# Reading an antibody interface on a BrnT family toxin, swap by swap

The target is a BrnT family toxin from Pseudomonadota, and the binder is an antibody Fv with a heavy and a light chain. The chemical problem is a mixed surface. One part of the site is acidic, with E37, D38, D40, D42, E43 and E44 close together. Beside it lie greasy and aromatic residues: M1, I3, F28, Y29, P31, Y32, F46, Y64 and L70. A binder has to satisfy the polar part without giving up the nonpolar one.

Every structure here is a computed model, and every effect on binding comes from that modelling too, not from an experiment. Residues are numbered sequentially along each chain, not by an antibody scheme.

Target: MKITFDPHKNARNRQKQGIDLAEIEAVFYDPYAITIEDLDHDEERFVTIGQDHLGRVVIVAYHYRGNHELRVISARTAQRHERQHDEQEAHHARTR

Starting design, the first parent sequence: VH: EVQLVESGGGLVQPGGSLRLSCAASGLTVSRNMMRWVRQAPGKGLEWVSLITIRGVTFYADSVKGRFIISRHNSKNILYLQMNSLRAEDTAVYFCARVGDRGPDDVWGQGTAVTVSA VL: DIQLTQSPSFLSASVGDRVTITCRASQGGFSGLAWYQQKPGRAPKLLIYAASILYSGVPSRFSGSGSGTVFTLTISSLQPEDFATYYCQQGPLPFTTFGQGTKLEIK

Co-folded model of the target and the binder:
């Protein structure tokens, strides 16, 4: 799987979010990460929530170009409520 | 209770076609990502195709151009149209729901497809 | 392009034993490593997702762990109903790869 991004979007993402899209690859290698379909946009998107190389919980939005390219759209750190929501879902799954 | 029930498998010659059906109860096919996974005799599991909630389709390289995943929302049925069948397509075919956390958390019992001359 | 290799491919153990099954990715795999149990003639059942989170209704004797490229499924006290083949799964949604399986027989 090749991971790509738009350099102009990366510049904005670094400025607004403090995250370099060239450095979020570790999120995709986090075995504890969770991936969902993002229905909040007109185009098909996926969101992966996981830890980056600095141990931050990061939310990465992306889409696919064929079967062999993943195109990163944006990345941001997770807010406290987003981490708590994921923890609540994990606890609920364990206690069902 | 949530259930998926596959049907439409059978014996078919190479180059032939089959349409598999997956009837869902207790879940809505159009509100979930749905997947077909196959298992050749004595072998492991292999993903085949996926349809997203928005209706975007994905295919494994081995079946792209020959298989078509689709759904009928009012009947709550997932389909797999299999064309230009080959011997290596011989397998039990399972439909599955892709759960909110990404893994396939609901599976049917499978339908067997045999491609043989 | 991730290949998952399970070890051992075959395992025989007694009721009450602690059993460990290993899944090794050929390279850093995508997130969402899962474990499934499949009994003969039956569909797979999800046991564990996100490497270590038990799926609803799965007995607490099952646990998962691991990071990077090496992952384990552990059954802390083997029961007669645990006779099955076990598969790991990893890869980007919508594309995914399964391990070749580990067949567990109970003596």
């Amino acid at each position: 799987m090749k991971i790509t991004f738009d350099p102009h979007k990366n510049a904005r993402n670094r400025q607004k979010q403090g995250i370099d899209l060239a450095e979020i690859e570790a999120v995709f290698y986090d075995p504890y990460a969770i991936t969902i379909e993002d229905l909040d946009h007109d185009e098909e998107r996926f969101v992966t929530i996981g830890q980056d190389h600095l141990g931050r919980v990061v939310i990465v939005a992306y889409h696919y170009r064929g079967n062999h390219e993943l195109r990163v759209i944006s990345a941001r750190t997770a807010q406290r409520h987003e981490r708590q929501h994921d923890e609540q879902e994990a606890h609920h799954a364990r206690t069902r | 209770e949530v259930q998926l029930v596959e049907s439409g498998g059978g014996l078919v010659q190479p180059g032939g076609s089959l349409r598999l059906s997956c009837a869902a109860s207790g879940l809505t096919v159009s509100r979930n990502m749905m997947r077909w996974v196959r298992q050749a005799p004595g072998k492991g599991l292999e993903w085949v195709s996926l349809i997203t909630i928005r209706g975007v389709t994905f295919y494994a390289d081995s079946v792209k151009g020959r298989f078509i995943i689709s759904r009928h929302n009012s009947k709550n049925i997932l389909y797999l149209q299999m064309n230009s069948l080959r011997a290596e397509d011989t397998a039990v075919y399972f439909c599955a729901r892709v759960g909110d956390r990404g893994p396939d958390d609901v599976w049917g019992q499978g339908t067997a497809v045999t491609v043989s001359a | 392009d991730i290949q998952l290799t399970q070890s051992p491919s075959f395992l025989s153990a007694s009721v009450g034993d602690r059993v460990t099954i290993t899944c090794r990715a050929s390279q850093g795999g995508f997130s969402g490593l899962a474990w499934y149990q499949q009994k003969p003639g039956r569909a797979p059942k999800l046991l564990i997702y996100a490497a270590s989170i038990l799926y609803s209704g799965v007995p607490s004797r099952f646990s998962g762990s691991g990071s990077g490229t090496v992952f384990t499924l552990t059954i802390s006290s083997l029961q007669p109903e645990d006779f099955a083949t076990y598969y790991c799964q990893q890869g980007p949604l919508p594309f995914t790869t399964f391990g070749q399986g580990t067949k567990l027989e109970i003596k």

## 1. Light G29R, S31Q and F95E

Light G29R, S31Q and F95E, and their predicted consequence for complex formation with the target: a loss. In CDR-L1, R29 gains a salt bridge with target E25 and a hydrogen bond to Y29, while Q31 still packs on F28 and A33. In CDR-L3, F95 packed on target M1, Y64 and N67; E95 keeps only N67 and adds a hydrogen bond to H68. A likely reason is that a charged side chain is a poor replacement for an aromatic one beside M1 and Y64. The parent sequence stays.

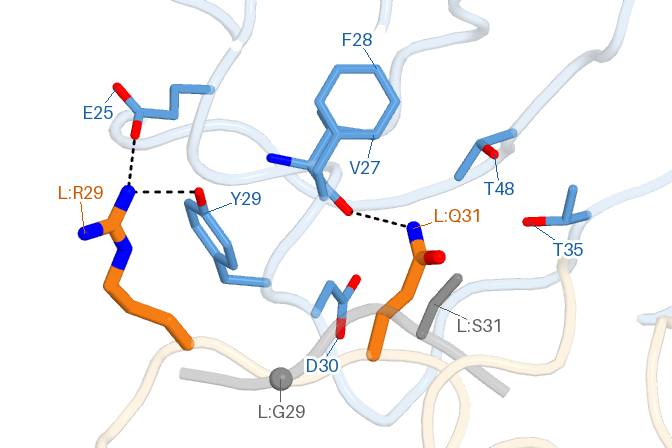
Light S31Q and G29R near target E25, V27, F28, Y29, D30, T35 and T48, with old side chains gray, new ones orange and target residues blue. Each close-up shows one of several predicted models, with close polar atoms joined by dashes; the text follows the consensus of the predictions, so the two can differ.

## 2. Heavy M33F and R101Q, light L93I

Consider heavy M33F and R101Q with light L93I, which together are predicted to leave binding about where it was. Heavy F33 (CDR-H1) still packs on target E37 and reaches F46. Heavy Q101 (CDR-H3) gives up R101's salt bridge with E89 for a hydrogen bond to the backbone of Y32. Light I93 (CDR-L3) keeps T35 but loses F46 and a backbone hydrogen bond to Y64. Gains and losses may simply offset. The parent sequence stays.

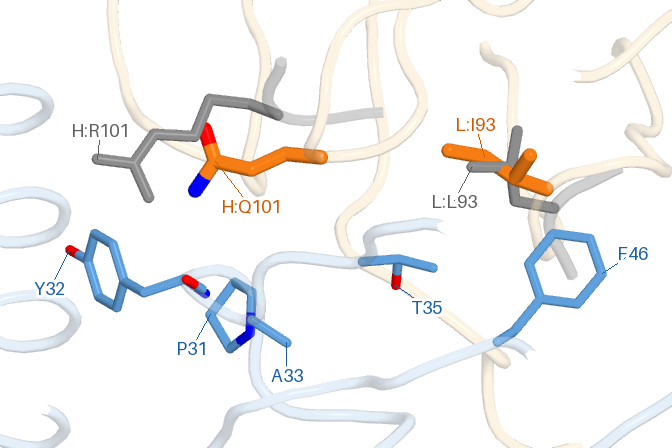
Heavy R101Q and light L93I near target P31, Y32, A33, T35 and F46, with the old binder laid onto the new pose.

## 3. Heavy Y59F, light S56D and F95Y

The heavy Y59F, light S56D and light F95Y substitutions together are predicted to reduce affinity for the target. Heavy 59 (CDR-H2) holds target N67 through its backbone, before and after. Light 56 (CDR-L2) has no steady contact either way. Light Y95 keeps F95's packing on M1, Y64 and N67 and even adds a hydrogen bond to the backbone of G66. The contacts don't explain the loss. The parent sequence stays.

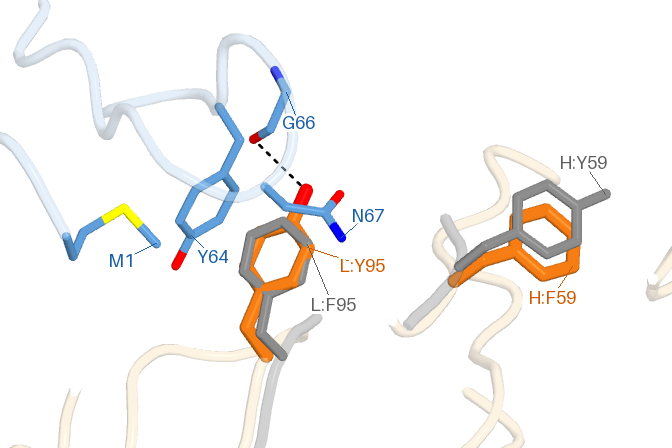
Light F95Y and heavy Y59F near target M1, Y64, G66 and N67.

## 4. Light Y55E and F95M

Given light Y55E and F95M, the variant is expected to surpass the parent sequence in binding the target. Light 55 (CDR-L2) has no steady contact before or after. Light M95 still packs on target Y64 and N67 but lets go of M1. Nearby, light F30 in CDR-L1 gains packing on Y29 and a backbone pairing with F28. Perhaps a nonpolar but non-aromatic side chain at 95 suits this pocket, though the two swaps are not separated. Both carry forward into the new parent sequence.

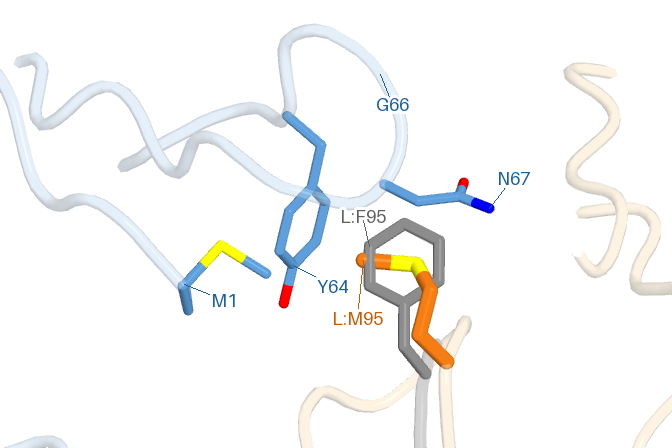
Light F95M near target M1, Y64, G66 and N67.

## 5. Light S52D and I53K

Light S52D and I53K, and their predicted consequence for complex formation with the target: no real difference. Both sit in CDR-L2. S52 only grazes target Y32 and A93, whereas D52 packs on Y32. I53 merely brushes E89, and K53 finds nothing steady. Heavy D100 also picks up a salt bridge with R96. Changes at the rim of a contact area often matter little, which may be the case here. The parent sequence stays.

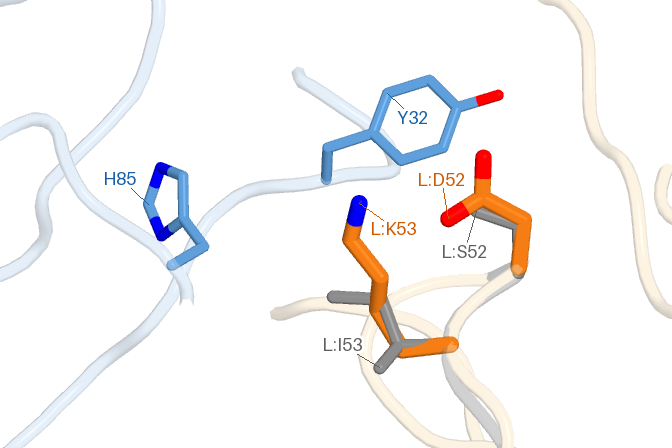
Light I53K and S52D near target Y32 and H85, with the old binder laid onto the new pose.

## 6. Heavy F58I and D100N

Consider heavy F58I and D100N, which together are predicted to worsen binding by a wide margin. F58 (CDR-H2) packs on target F46 and Y64; I58 only grazes N67. Residue 100 (CDR-H3) lightly touches T35 and I36 in both versions. Heavy M33 also loses E37, and light F30 loses Y29 and its backbone pairing with F28. Heavy R54 gains a salt bridge with E44, evidently not enough to compensate. The plausible reason is the missing aromatic ring between F46 and Y64, though D100N is not ruled out. The parent sequence stays.

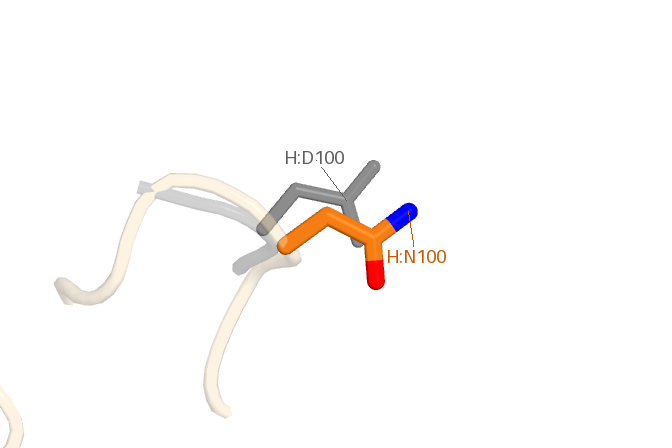
Heavy D100N, with no target residue close enough to be drawn.

## 7. Heavy R101Y and light S52D

The heavy R101Y and light S52D substitutions together are predicted to be roughly neutral with respect to affinity for the target. In the current parent sequence, heavy R101 only skims target I34, H85 and E89; Y101 packs on I34. Light D52 packs on Y32 and hydrogen-bonds to it. Tyrosine probably suits I34 because its ring offers a nonpolar face, but the extra contacts bring no clear overall gain. The parent sequence stays.

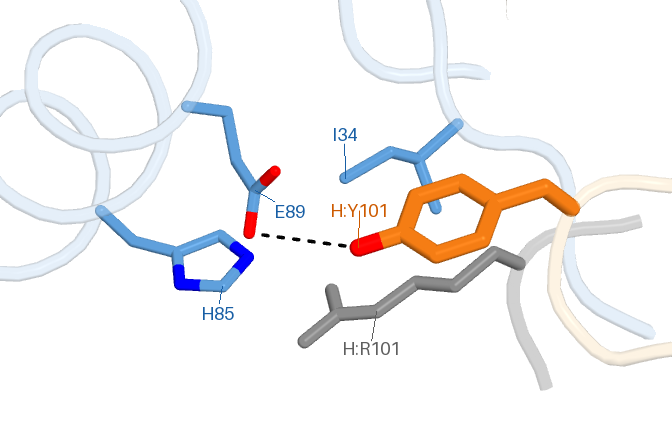
Heavy R101Y near target I34, H85 and E89.

## 8. Heavy R101Y, light A51L and I53K

Given heavy R101Y with light A51L and I53K, the variant is expected to surpass the parent sequence in binding the target. Heavy Y101 again packs on target I34, and light K53 again has no steady contact. Light A51 (CDR-L2) packs on Y32; L51 covers both P31 and Y32 and pairs with P31 backbone to backbone. Since R101Y and I53K each appeared in a neutral combination earlier, the larger nonpolar side chain at 51 is a reasonable suspect, but it was never tried alone. All three carry forward.

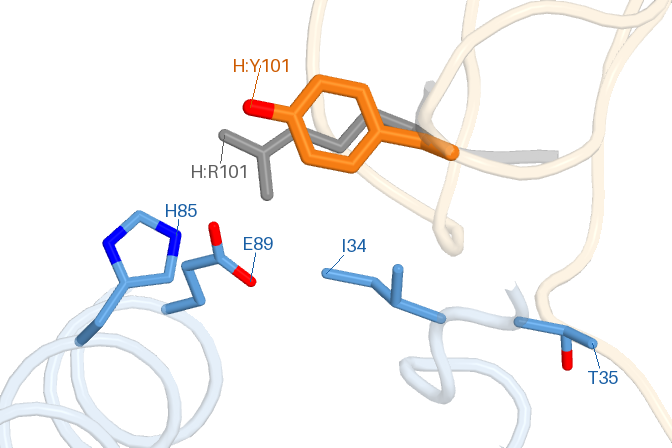
Heavy R101Y near target I34, T35, H85 and E89.

## 9. Heavy V56R and light F30G

Heavy V56R and light F30G, and their predicted consequence for complex formation with the target: a large loss. Heavy R56 (CDR-H2) still packs on target E44 and adds hydrogen bonds to E44 and to the backbone of Y64, yet neighboring T52 loses its contacts with E44. Light F30 packs on M1, I3, F28, Y29 and L70; G30 keeps only the backbone pairing with F28. Glycine has no side chain to fill that greasy pocket, a likely contributor. The parent sequence stays.

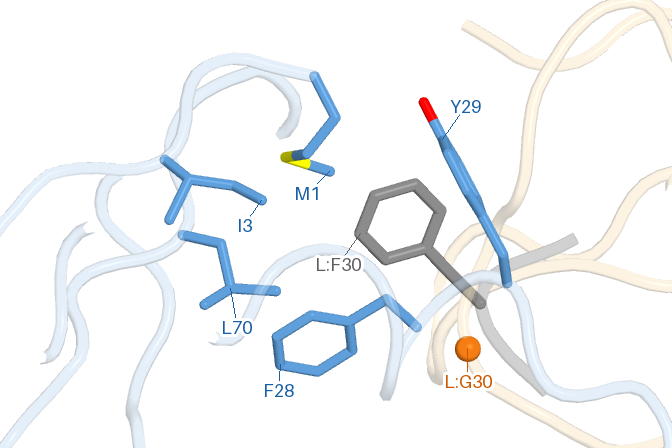
Light F30G near target M1, I3, F28, Y29 and L70.

## 10. Heavy V56R and G99T, light G29K

Consider heavy V56R and G99T with light G29K, which together are predicted to worsen binding. Each new side chain finds a partner: R56 packs on target E44 and hydrogen-bonds to the backbone of Y64, T99 (CDR-H3) packs on R94, and K29 packs on Y29. Elsewhere, heavy R54 loses D42 and light P94 loses F46. Those losses may outweigh the additions, but the contacts don't say which swap is responsible. The parent sequence stays.

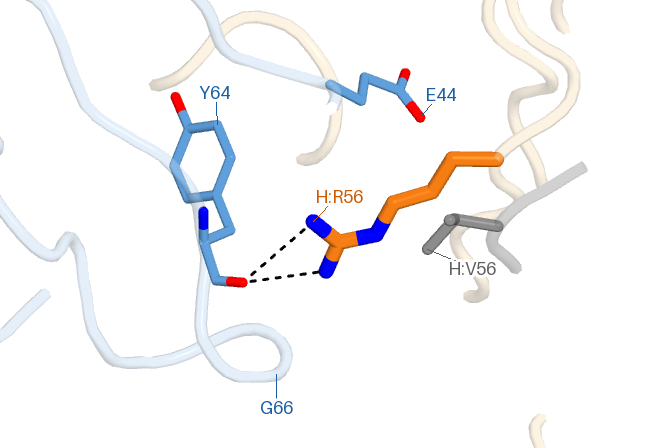
Heavy V56R near target E44, Y64 and G66.

## 11. Heavy D100T and light F30G

The heavy D100T and light F30G substitutions together are predicted to reduce affinity for the target. Heavy T100 grazes the same strand as D100 did, around target I34 to I36. Light G30 only brushes Y29 and P31, and the light-chain prolines slip too: P92 loses M1 and Y64, and P94 loses F46. Again, the lost nonpolar bulk at 30 is the likelier cause. The parent sequence stays.

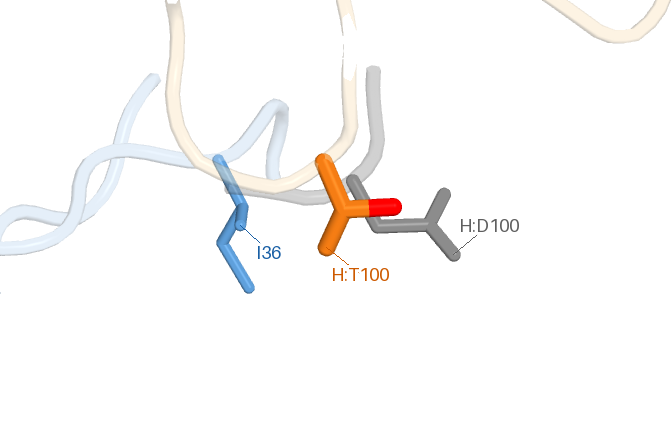
Heavy D100T near target I36.

## 12. Heavy G99T and light F30G

Given heavy G99T and light F30G, the variant is expected to fall short of the parent sequence in binding the target. Heavy T99 packs on target R94, and D100 now packs on I36. Light G30 merely skims F28 through P31, while light G32 loses its backbone pairing with A33, P92 loses M1 and P94 loses F46. The pattern fits an emptied pocket at 30, with G99T's share unknown. The parent sequence stays.

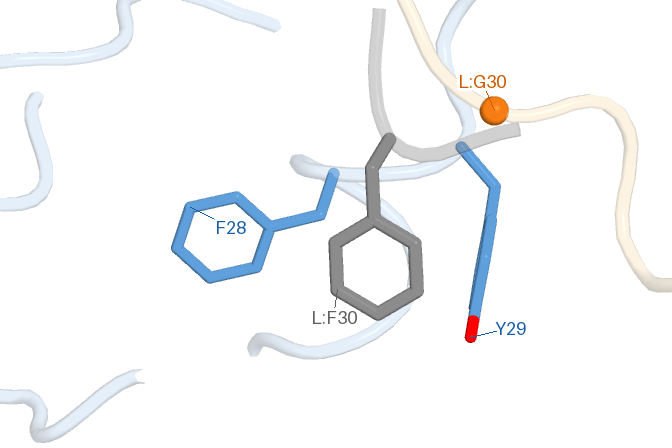
Light F30G near target F28 and Y29, with the old binder laid onto the new pose.

## 13. Heavy I53K, light S52W and P92I

Heavy I53K with light S52W and P92I, and their predicted consequence for complex formation with the target: a large loss. Heavy K53 (CDR-H2) keeps I53's backbone hydrogen bond to target E37 and its packing on E37 and L39. Light W52 packs on Y32. Light P92 (CDR-L3), however, packs on M1 and Y64, and I92 only grazes Y64 and L70. That lost packing may contribute, but it hardly accounts for the size of the drop. The parent sequence stays.

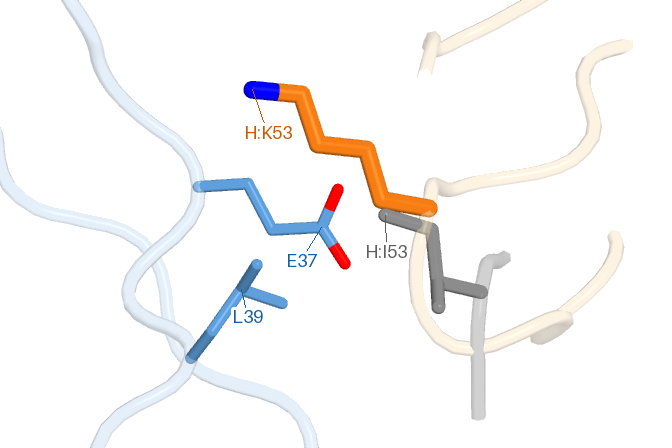
Heavy I53K near target E37 and L39.

## 14. Light L51F and S52F

Consider light L51F and S52F, which together are predicted to worsen binding. F51 keeps target P31 but loses Y32 and the backbone pairing with P31. F52 packs on Y32 instead. Light G32 and L33 also lose their backbone pairings with A33 and P31, and F71 comes off P31. Two bulky rings side by side may be too much for this stretch. The parent sequence stays.

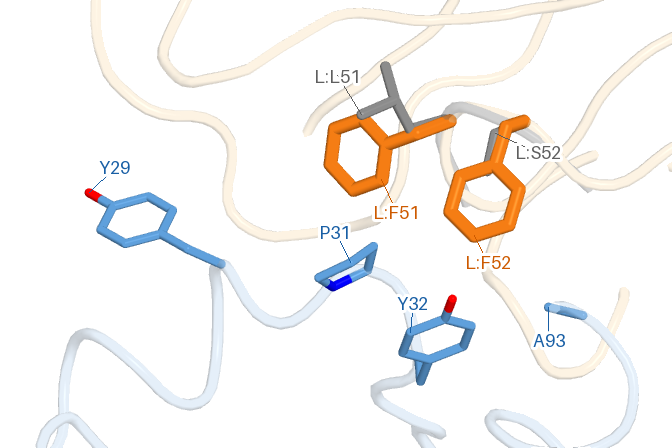
Light L51F and S52F near target Y29, P31, Y32 and A93, with the old binder laid onto the new pose.

## 15. Heavy I53H, light G32L and M95K

The heavy I53H, light G32L and light M95K substitutions together are predicted to reduce affinity for the target sharply. The model doesn't settle on a trustworthy arrangement, so there are no new contacts to interpret. What is at stake is heavy I53 on target E37 and L39, light G32's backbone pairing with A33, and light M95 on Y64 and N67. Charge at 95 is one suspect among three. The parent sequence stays.

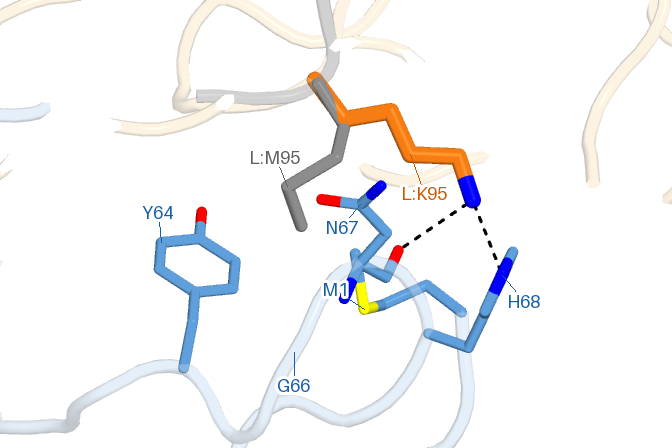
Light M95K near target M1, Y64, G66, N67 and H68.

## 16. Heavy D100H and light F30I

Given heavy D100H and light F30I, the variant is expected to fall short of the parent sequence in binding the target. Heavy H100 gains packing and a hydrogen bond with target E89. Light I30 packs on P31 and pairs with the backbone of D30, abandoning F30's five-residue pocket, and P92 loses M1 and Y64. Isoleucine is nonpolar but smaller and not aromatic, which may be why it doesn't hold the pocket. The parent sequence stays.

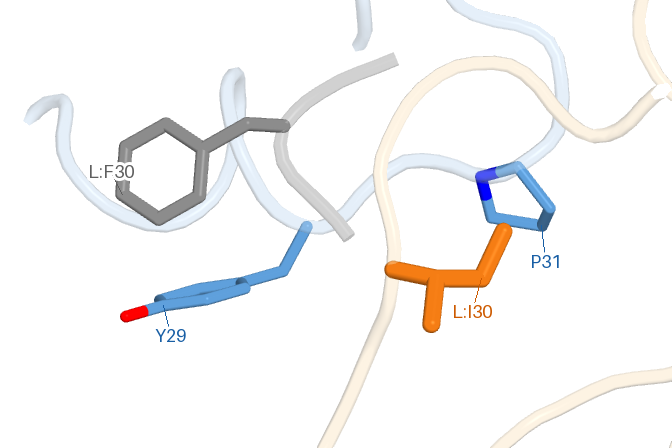
Light F30I near target Y29 and P31, with the old binder laid onto the new pose.

## 17. Heavy Y59I and light S52R

Heavy Y59I and light S52R, and their predicted consequence for complex formation with the target: about no difference. Heavy I59 keeps the backbone hydrogen bond to target N67, which plausibly explains why its side chain matters little. Light R52 packs on Y32, while light P94 loses F46. The parent sequence stays.

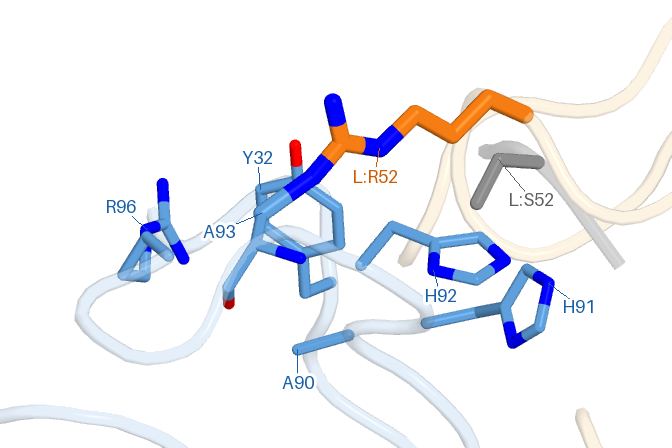
Light S52R near target Y32, A90, H91, H92, A93 and R96.

## The best design and what this target wants

The best design is the one from trial 8. Relative to the start, it carries heavy R101Y and light A51L, I53K, Y55E and F95M. It is predicted to bind better than the start; whether it binds at all is unknown.

Best design: VH: EVQLVESGGGLVQPGGSLRLSCAASGLTVSRNMMRWVRQAPGKGLEWVSLITIRGVTFYADSVKGRFIISRHNSKNILYLQMNSLRAEDTAVYFCARVGDYGPDDVWGQGTAVTVSA VL: DIQLTQSPSFLSASVGDRVTITCRASQGGFSGLAWYQQKPGRAPKLLIYALSKLESGVPSRFSGSGSGTVFTLTISSLQPEDFATYYCQQGPLPMTTFGQGTKLEIK

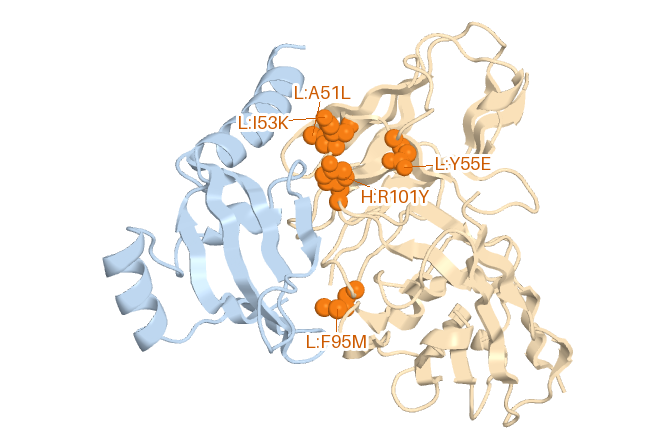
The whole final complex, target pale blue and binder pale orange, with side chains that differ from the start as orange spheres.

The predictions favor filling the greasy part of the site first. Light 30 wants a large aromatic: F30 reaches target M1, I3, F28, Y29 and L70, and every glycine or isoleucine version ranks worse, always with a partner swap. Heavy 58 also appears to want its phenylalanine, between F46 and Y64. Light 95 favors something nonpolar, with methionine in the best design and both charged versions in losing combinations. Light 51 seems to suit leucine against P31 and Y32, better than a phenylalanine tried alongside S52F.

On the acidic side, heavy T52 and R54 supply hydrogen bonds around E37, E44 and H41. Neither was ever varied, so keeping them is caution, not a tested rule. Heavy 53 is best left as isoleucine and heavy 56 as valine, since their polar or charged replacements appear only in losing combinations. An acidic patch is not an open invitation to add positive charge.

Some positions look forgiving. Heavy 59 works through its backbone, and light 52 accepts aspartate or arginine without much change. The thing to avoid is trading buried nonpolar packing for a new polar contact: several variants here gain hydrogen bonds or salt bridges and are still predicted to bind worse.